Engineer: This site asks a binder to cover greasy side chains, many of them on loops, while accommodating the backbone groups and charges around them. The target is a winged helix-turn-helix domain-containing protein from Gammaproteobacteria, possibly just one domain of it.

Its sequence is: MEFLDFGDMPKMTPIIGKLPKLGTNKADILMFLLSGDQPTNKQMGNKLDCVSSAARICELRQDGWLIEAHKIPYRTEMGKDVYYCKYYLMNLQDVLTHPRVQQFIEWHRKRKQ

The starting design, a 73-residue minibinder, is: MDHIDRFLKAMAKRDPEYAESNAENFIEALREGGVKRISRRALERIIRRLRRYGMRDERYLRKIRRAFRPLLQ

Predicted complex (target, then binder):
């Protein structure tokens, strides 16, 4: 499918959400997503010492970030059907080209040094 | 598929509570590209694309139209 040319839609920057304030759990979780690792809730909690990554994902979604939860089913050794989620930015490659995102990554990295 | 189309496809999968935020971010990208107004035709093409990608919730679509209203010619 093709987006029709309207004449009023020239070169647009990629569409991004509101960038969180550096030093917050939201910023750390967004950086995890920007890395492309597709973290689970457990990985975010373990690596970021974040008690409620799900709440931060909700806040990032409210800020306009297109975050999907990919459910991965599995069966436990006891025979129970369960799943876990991996989170990812649906338009990651586009987002990474945005100058403000590149600057955010740079500043986040410097803050952690 | 271009980045606008990828965004609309992803946007169509989101819950209605995010409609205004998604629209506002789209509008910001238009402004960064130098666009200050869109035609009603352009808006309806955006809406048609969202429906094509599976957006069935008319509350979502009404919120999207409302967010774009200040940009209409």
């Amino acid at each position: 499918m093709e987006f029709l040319d309207f004449g009023d839609m020239p070169k647009m920057t990629p569409i991004i959400g509101k960038l969180p304030k550096l030093g917050t759990n939201k910023a750390d979780i967004l950086m995890f997503l920007l890395s492309g690792d597709q973290p689970t809730n457990k990985q975010m909690g373990n690596k970021l010492d974040c008690v409620s990554s799900a709440a931060r994902i909700c806040e990032l979604r409210q800020d306009g970030w297109l975050i999907e939860a990919h459910k991965i089913p599995y069966r436990t050794e006891m025979g129970k059907d369960v799943y876990y989620c991996k989170y990812y930015l649906m338009n990651l490659q586009d987002v990474l080209t945005h100058p403000r995102v590149q600057q955010f990554i740079e500043w986040h990295r410097k803050r952690k040094q | 598929m271009d980045h606008i189309d990828r965004f609309l496809k992803a946007m169509a999968k989101r819950d209605p509570e995010y409609a205004e935020s998604n629209a506002e971010n789209f509008i910001e990208a238009l402004r960064e590209g130098g666009v200050k107004r869109i035609s009603r035709r352009a808006l309806e093409r955006i809406i048609r694309r969202l429906r094509r990608y599976g957006m069935r919730d008319e509350r979502y679509l009404r919120k999207i139209r409302r967010a774009f209203r200040p940009l209409l010619q």

Analyst: All the structures and outcomes here come from computation, not from experiment. Each step is compared with the reference, meaning the best design so far.

Engineer: Is there any predicted binding penalty from R14Q?

Analyst: None, and no bonus either. In the loop after the binder's first helix, R14 forms a salt bridge with target E68 and a hydrogen bond to the backbone of target I67, but sits near the target's positive R61. Glutamine gives up all of that and still rests on target L66. Lost attraction and relieved repulsion may cancel. The starting design remains the reference.

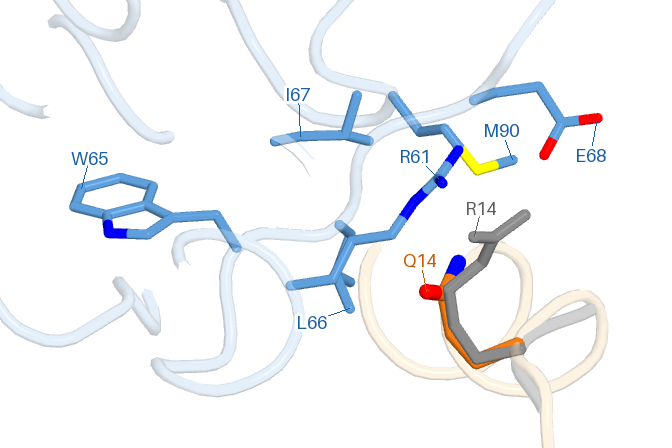
R14Q is shown with the old side chain gray, the new one orange, and target residues including R61, L66, I67 and E68 blue. These views use one predicted model apiece and draw its polar contacts as dashes; the text follows the consensus of the predictions, so the two can differ.

Engineer: Should I expect Y18F+E28K+R49D+R52K to leave binding intact, or alter it?

Analyst: Expect it to alter for the worse. On binder helix 2, F18 lacks tyrosine's hydroxyl but keeps its packing against target R61 and Q62, while K28 brings a positive charge near target R100. Binder positions 49 and 52, on helix 3, have no stable contact before or after. Repulsion is a plausible cause, but no single change can be blamed.

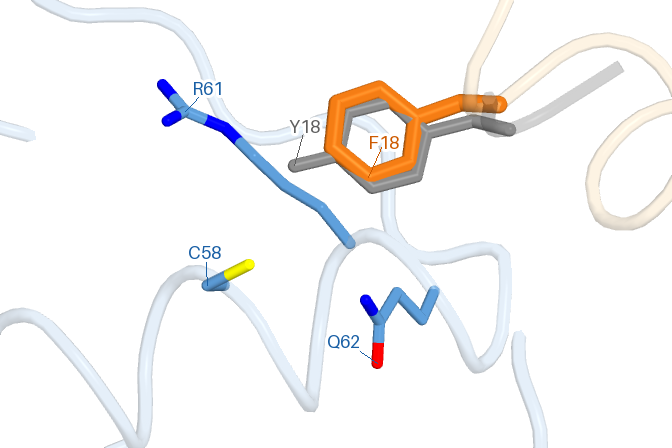
Y18F is shown beside target C58, R61 and Q62.

Engineer: True or false: L8M+Y18R+F26V+E28R strengthens modelled binding.

Analyst: False; predicted binding gets far weaker. The binder can't be placed reliably on the target, so there are no new contacts to read. Beforehand, Y18 lies against target R61 and Q62, F26 covers target M12 and I15, E28 grazes target R100, and L8 has no lasting contact. Shrinking a hydrophobic side chain and putting arginines near the target's own could both hurt.

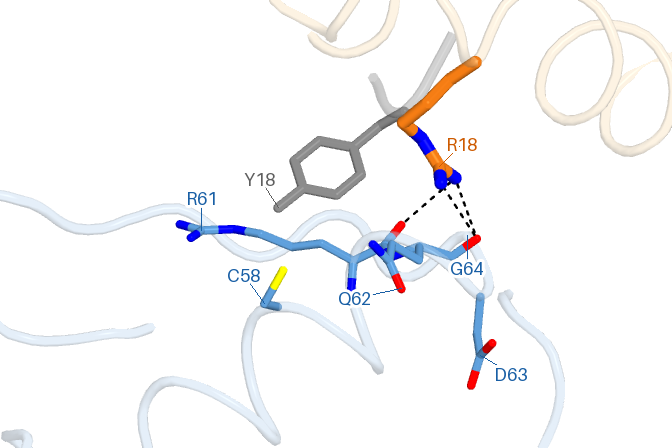
Y18R is shown with target residues including R61, Q62 and D63.

Engineer: Is predicted binding worse or better with R52F?

Analyst: Neither; it's about the same. Neither arginine nor phenylalanine engages the target steadily from this helix 3 position, so the ring presumably has nothing to cover. The change isn't kept.

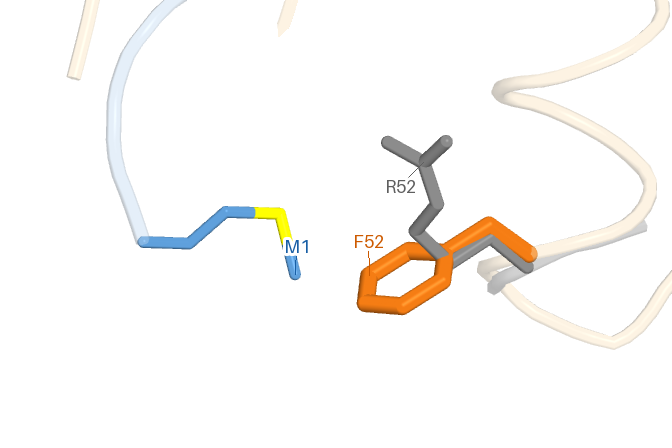
R52F is shown with target M1.

Engineer: Any penalty from Y18M?

Analyst: Yes, a predicted penalty. Methionine lies against target R61 and Q62 just as tyrosine does, so the contacts alone don't explain it. Perhaps a flat, rigid ring suits those long side chains better than a flexible thioether does.

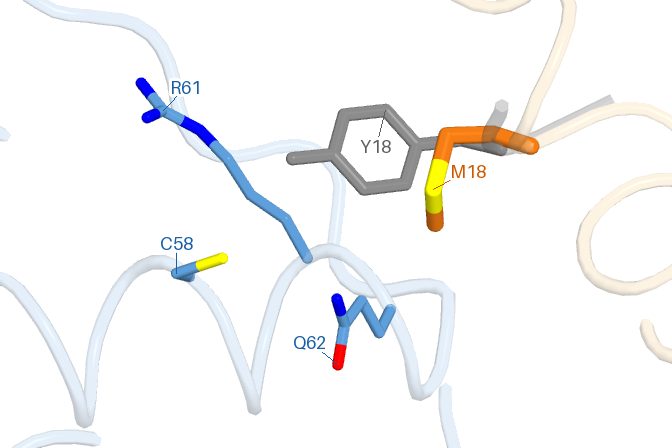
Y18M is shown next to target C58, R61 and Q62.

Engineer: Should I expect F7Y+R14Q+G33N+R45E to leave binding as it is, or shift it?

Analyst: Shift it, for the better in the prediction, and this becomes the reference. On helix 2, G33 only brushes target K11, whereas N33 packs against target M12 and hydrogen-bonds to both the backbone and side chain of target T13. On helix 1, Y7 keeps phenylalanine's contacts with target I15 and L66. Q14 again retains only target L66, and E45, on helix 3, stays against target F6.

Elsewhere, binder S39 gains a hydrogen bond to the backbone of target L4, while binder N25 lets go of target I16. An amide pairing with a target loop makes N33 an attractive explanation, but it isn't tested alone. All four changes carry forward.

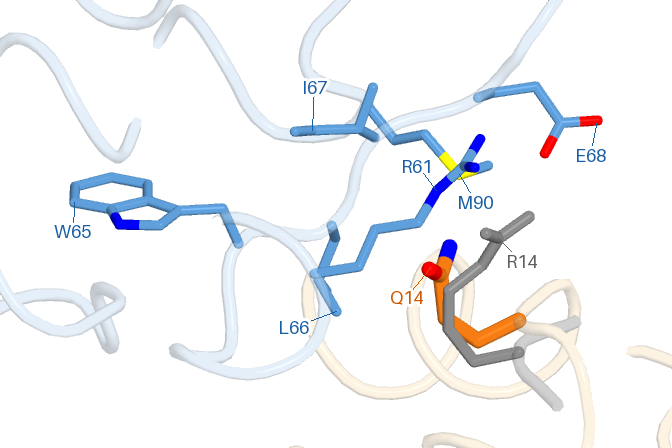
R14Q, one of this step's changes, is shown with target residues including R61, L66 and E68.

Engineer: True or false: R56K improves predicted binding.

Analyst: False; it's essentially unchanged. One positive side chain replaces another in a binder loop, and neither holds on to the target. The reference keeps R56.

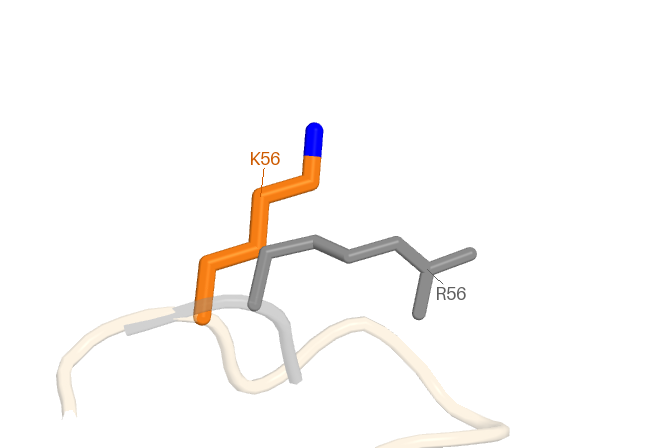
R56K is shown with no target residue close enough to draw.

Engineer: Does R49K make binding worse or better?

Analyst: Neither, as modelled. In this reference R49 leans on target F6, and lysine loses that contact. Nearby contacts rearrange, with binder K36 pairing its backbone with that of target E2. Either the arginine contributes little or the rearrangement compensates. R49 stays.

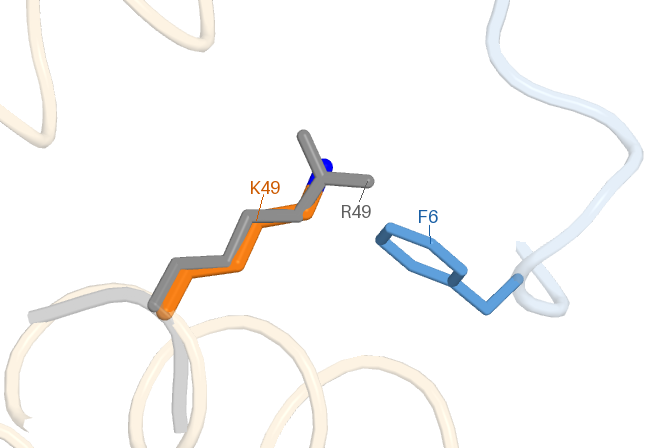
R49K is shown beside target F6.

Engineer: Does Y7Q carry a binding penalty?

Analyst: None is predicted, nor any bonus. Tyrosine packs against target I15 and L66. Glutamine loses L66, but touches target M12, I15 and D94, and hydrogen-bonds to the target's N91, D94 and I15 backbone. That suggests well-placed polar contacts can stand in for the ring's packing. The reference retains Y7.

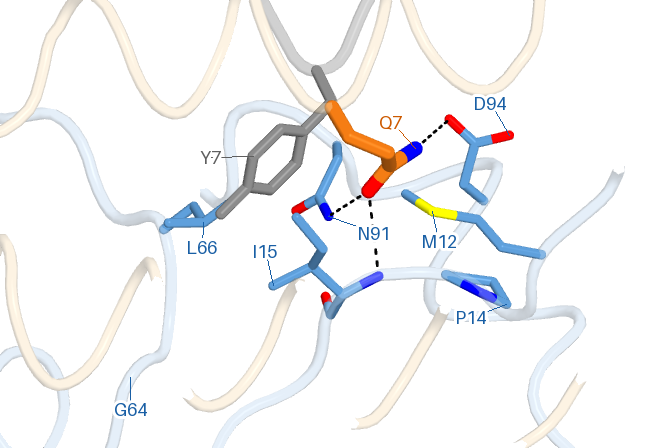
Y7Q is shown among target residues including I15, L66, N91 and D94.

Engineer: Should I expect binding to survive R6P intact?

Analyst: No, expect it to get far worse. R6, on helix 1, forms a salt bridge with target D94, which proline scarcely reaches. Binder H3 also loses its packing and backbone hydrogen bond with target M12, though it gains a bond to D94. Proline has no backbone NH to donate, so it may distort the helix as well as remove the charge.

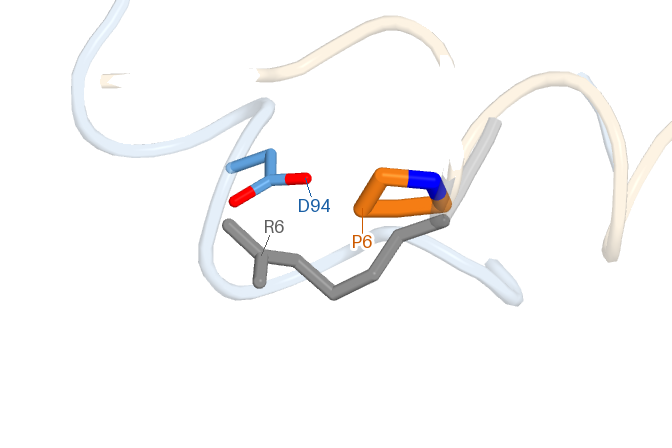
R6P is shown with target D94.

Engineer: True or false: S21G strengthens binding in the model.

Analyst: False; modelled binding gets weaker. In the reference, this helix 2 serine hydrogen-bonds to the backbone of target R61 and rests against target Q62. Glycine only skims the target's Q62 and G64. Losing the hydroxyl probably matters, and glycine's flexibility may also loosen the helix.

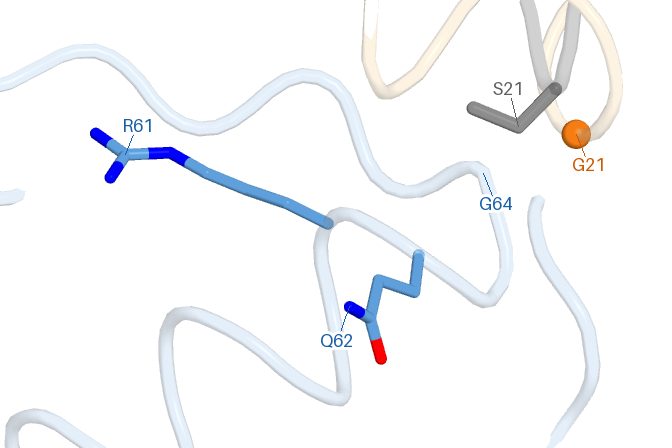
S21G is shown near target R61, Q62 and G64.

Engineer: Is binding worse or better with L30E?

Analyst: Far worse, by prediction. L30, on helix 2, sits against target M12, while glutamate contacts target M9 instead. Binder L8 and R49 also come off target F6. The likely cost is taking a carboxylate out of water and placing it among methionines, which can't balance its charge.

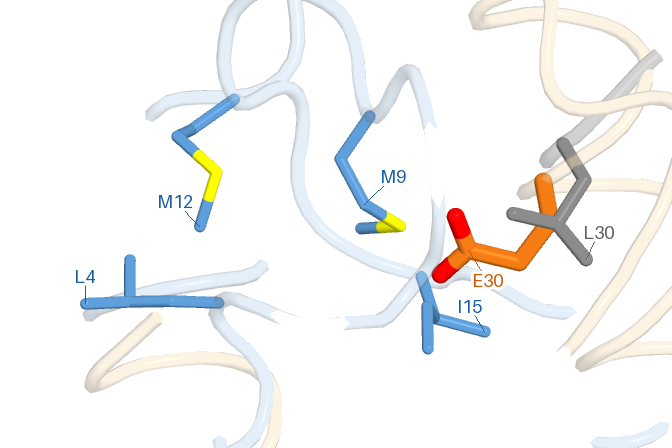
L30E is shown with target L4, M9, M12 and I15.

Engineer: Any binding penalty from Y7I?

Analyst: Yes, a large one is predicted. Isoleucine keeps target I15 but loses target L66, without the hydrogen bonds glutamine makes from this position. Binder I4 and L8 also lose target F6. A shorter, purely hydrocarbon side chain seems unable either to span the patch or to compensate with polar contacts.

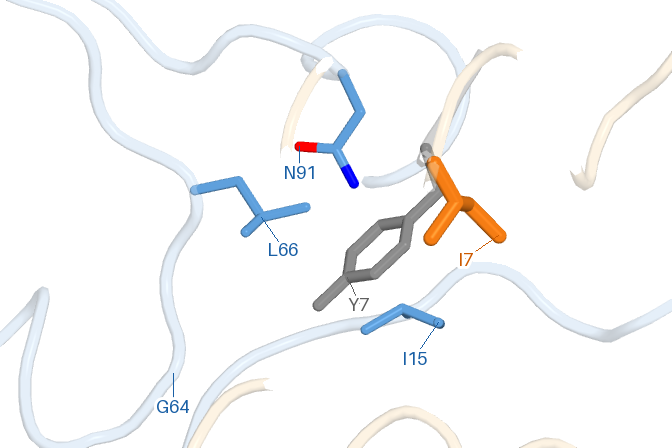
Y7I is shown with target I15, G64, L66 and N91.

Engineer: Should I expect Y7V to leave binding intact, or move it?

Analyst: Expect a move for the worse. Valine likewise holds target I15 and drops target L66, which fits the same reading. The computed loss is smaller than with isoleucine, and the contacts at position 7 don't say why.

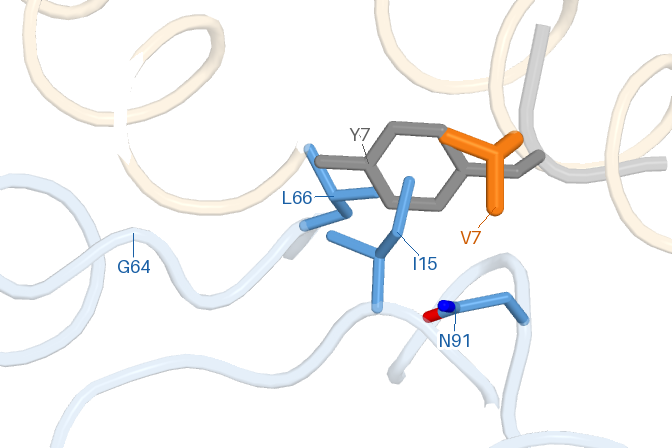
Y7V is shown beside target I15, G64, L66 and N91.

Engineer: True or false: F26V tightens predicted binding.

Analyst: False; it comes out far weaker. In the reference, F26 reaches from helix 2 to target M9 and I15. Valine hardly meets I15 and loses M9, and binder helix 1 gives up contacts with target F6 and M12. The ring's bulk appears to support the surrounding interface. This change may also have contributed to the earlier loss with L8M+Y18R+F26V+E28R.

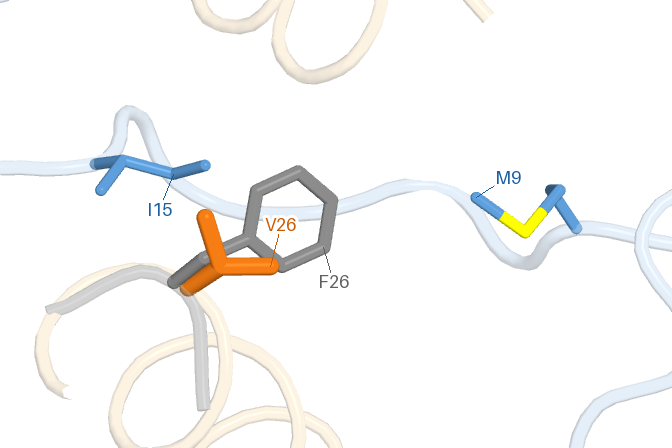
F26V is shown with target M9 and I15.

Engineer: Is binding worse or better with N22L?

Analyst: Better, as computed. Binder N22 makes only glancing contact with target G64 and L66, while leucine packs against both. It is similar in size but nonpolar, so it probably covers this surface without the cost of shielding an amide from water. N22L joins the reference.

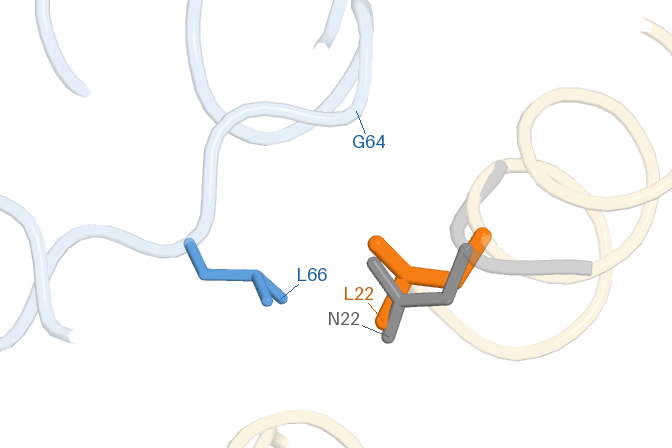
N22L is shown next to target G64 and L66.

Engineer: Is there a penalty for N25A?

Analyst: None; it's a predicted bonus, and the reference takes it up. N25, on helix 2, hydrogen-bonds to the backbone of target I16, whereas alanine just grazes target I15, I16 and G64. Meanwhile binder F26 gains target M12, and binder E32 gains a hydrogen bond to target H98. Alanine favors helices and may let its neighbors settle, apparently outweighing the lost bond.

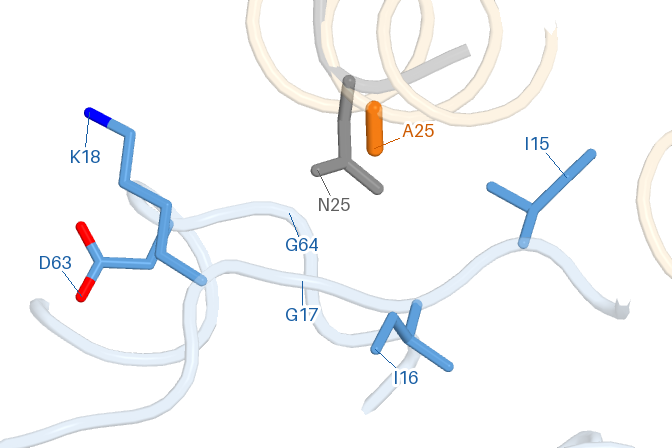
N25A is shown with target residues including I15, I16 and G64.

Engineer: Should I expect R6H to preserve binding, or alter it?

Analyst: Alter it, for the worse in the prediction. Histidine touches target N91 and hydrogen-bonds to target D94, but arginine's salt bridge is gone, and binder D2, H3 and I4 lose their packing against target P10. Histidine is shorter and mostly neutral, so together with R6P this suggests the charge pair matters.

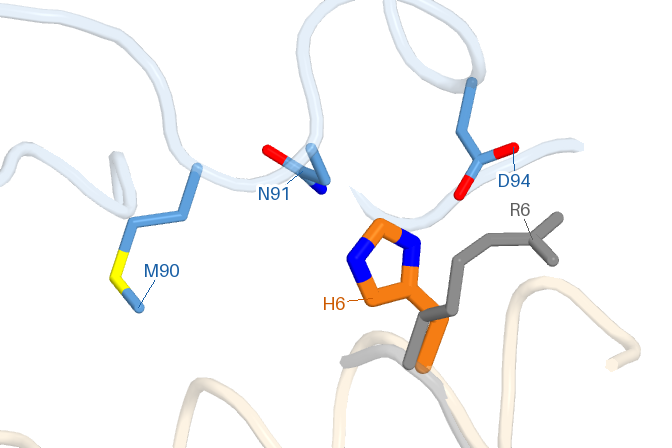
R6H is shown with target M90, N91 and D94.

Engineer: Which design comes out best overall?

Analyst: The one carrying F7Y+R14Q+N22L+N25A+G33N+R45E. It is predicted to bind far better than the start, and its interface is modelled with confidence.

Its sequence is: MDHIDRYLKAMAKQDPEYAESLAEAFIEALRENGVKRISRRALEEIIRRLRRYGMRDERYLRKIRRAFRPLLQ

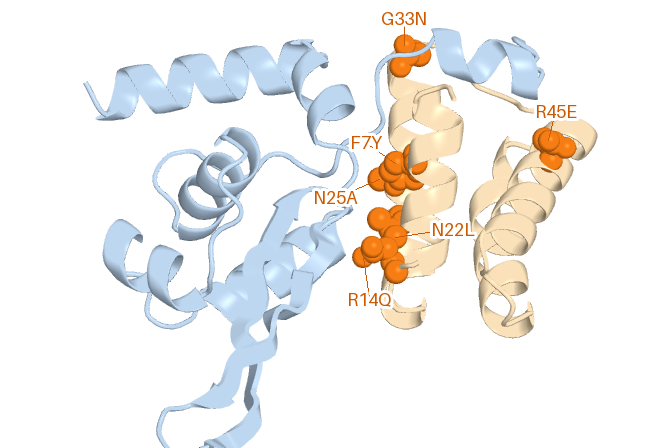
The whole final complex is shown with the target pale blue, the binder pale orange, and side chains that differ from the start as orange spheres.

Engineer: So what does this target want from a binder?

Analyst: The predictions favor a well-filled hydrophobic center. That means a bulky F26 against target M9, M12 and I15, a nonpolar L30 on target M12, and L22 over target G64 and L66. Binder position 7 does well with an aromatic ring spanning target I15 and L66, or with a glutamine that makes hydrogen bonds instead.

Around that center, they favor R6 paired with target D94, Y18 against target R61 and Q62, S21 bonding to the target backbone, and a small alanine at position 25. Binder N33, bonding to target T13, belongs to a favored combination, though its own share is unknown. Binder positions 14, 49, 52 and 56 tolerate the single changes tried.

The predictions disfavor shrinking binder F26, putting a negative charge at 30, using isoleucine or valine at 7, and trading the arginine at 6 for histidine or, especially, proline. They also disfavor methionine at 18 and glycine at 21.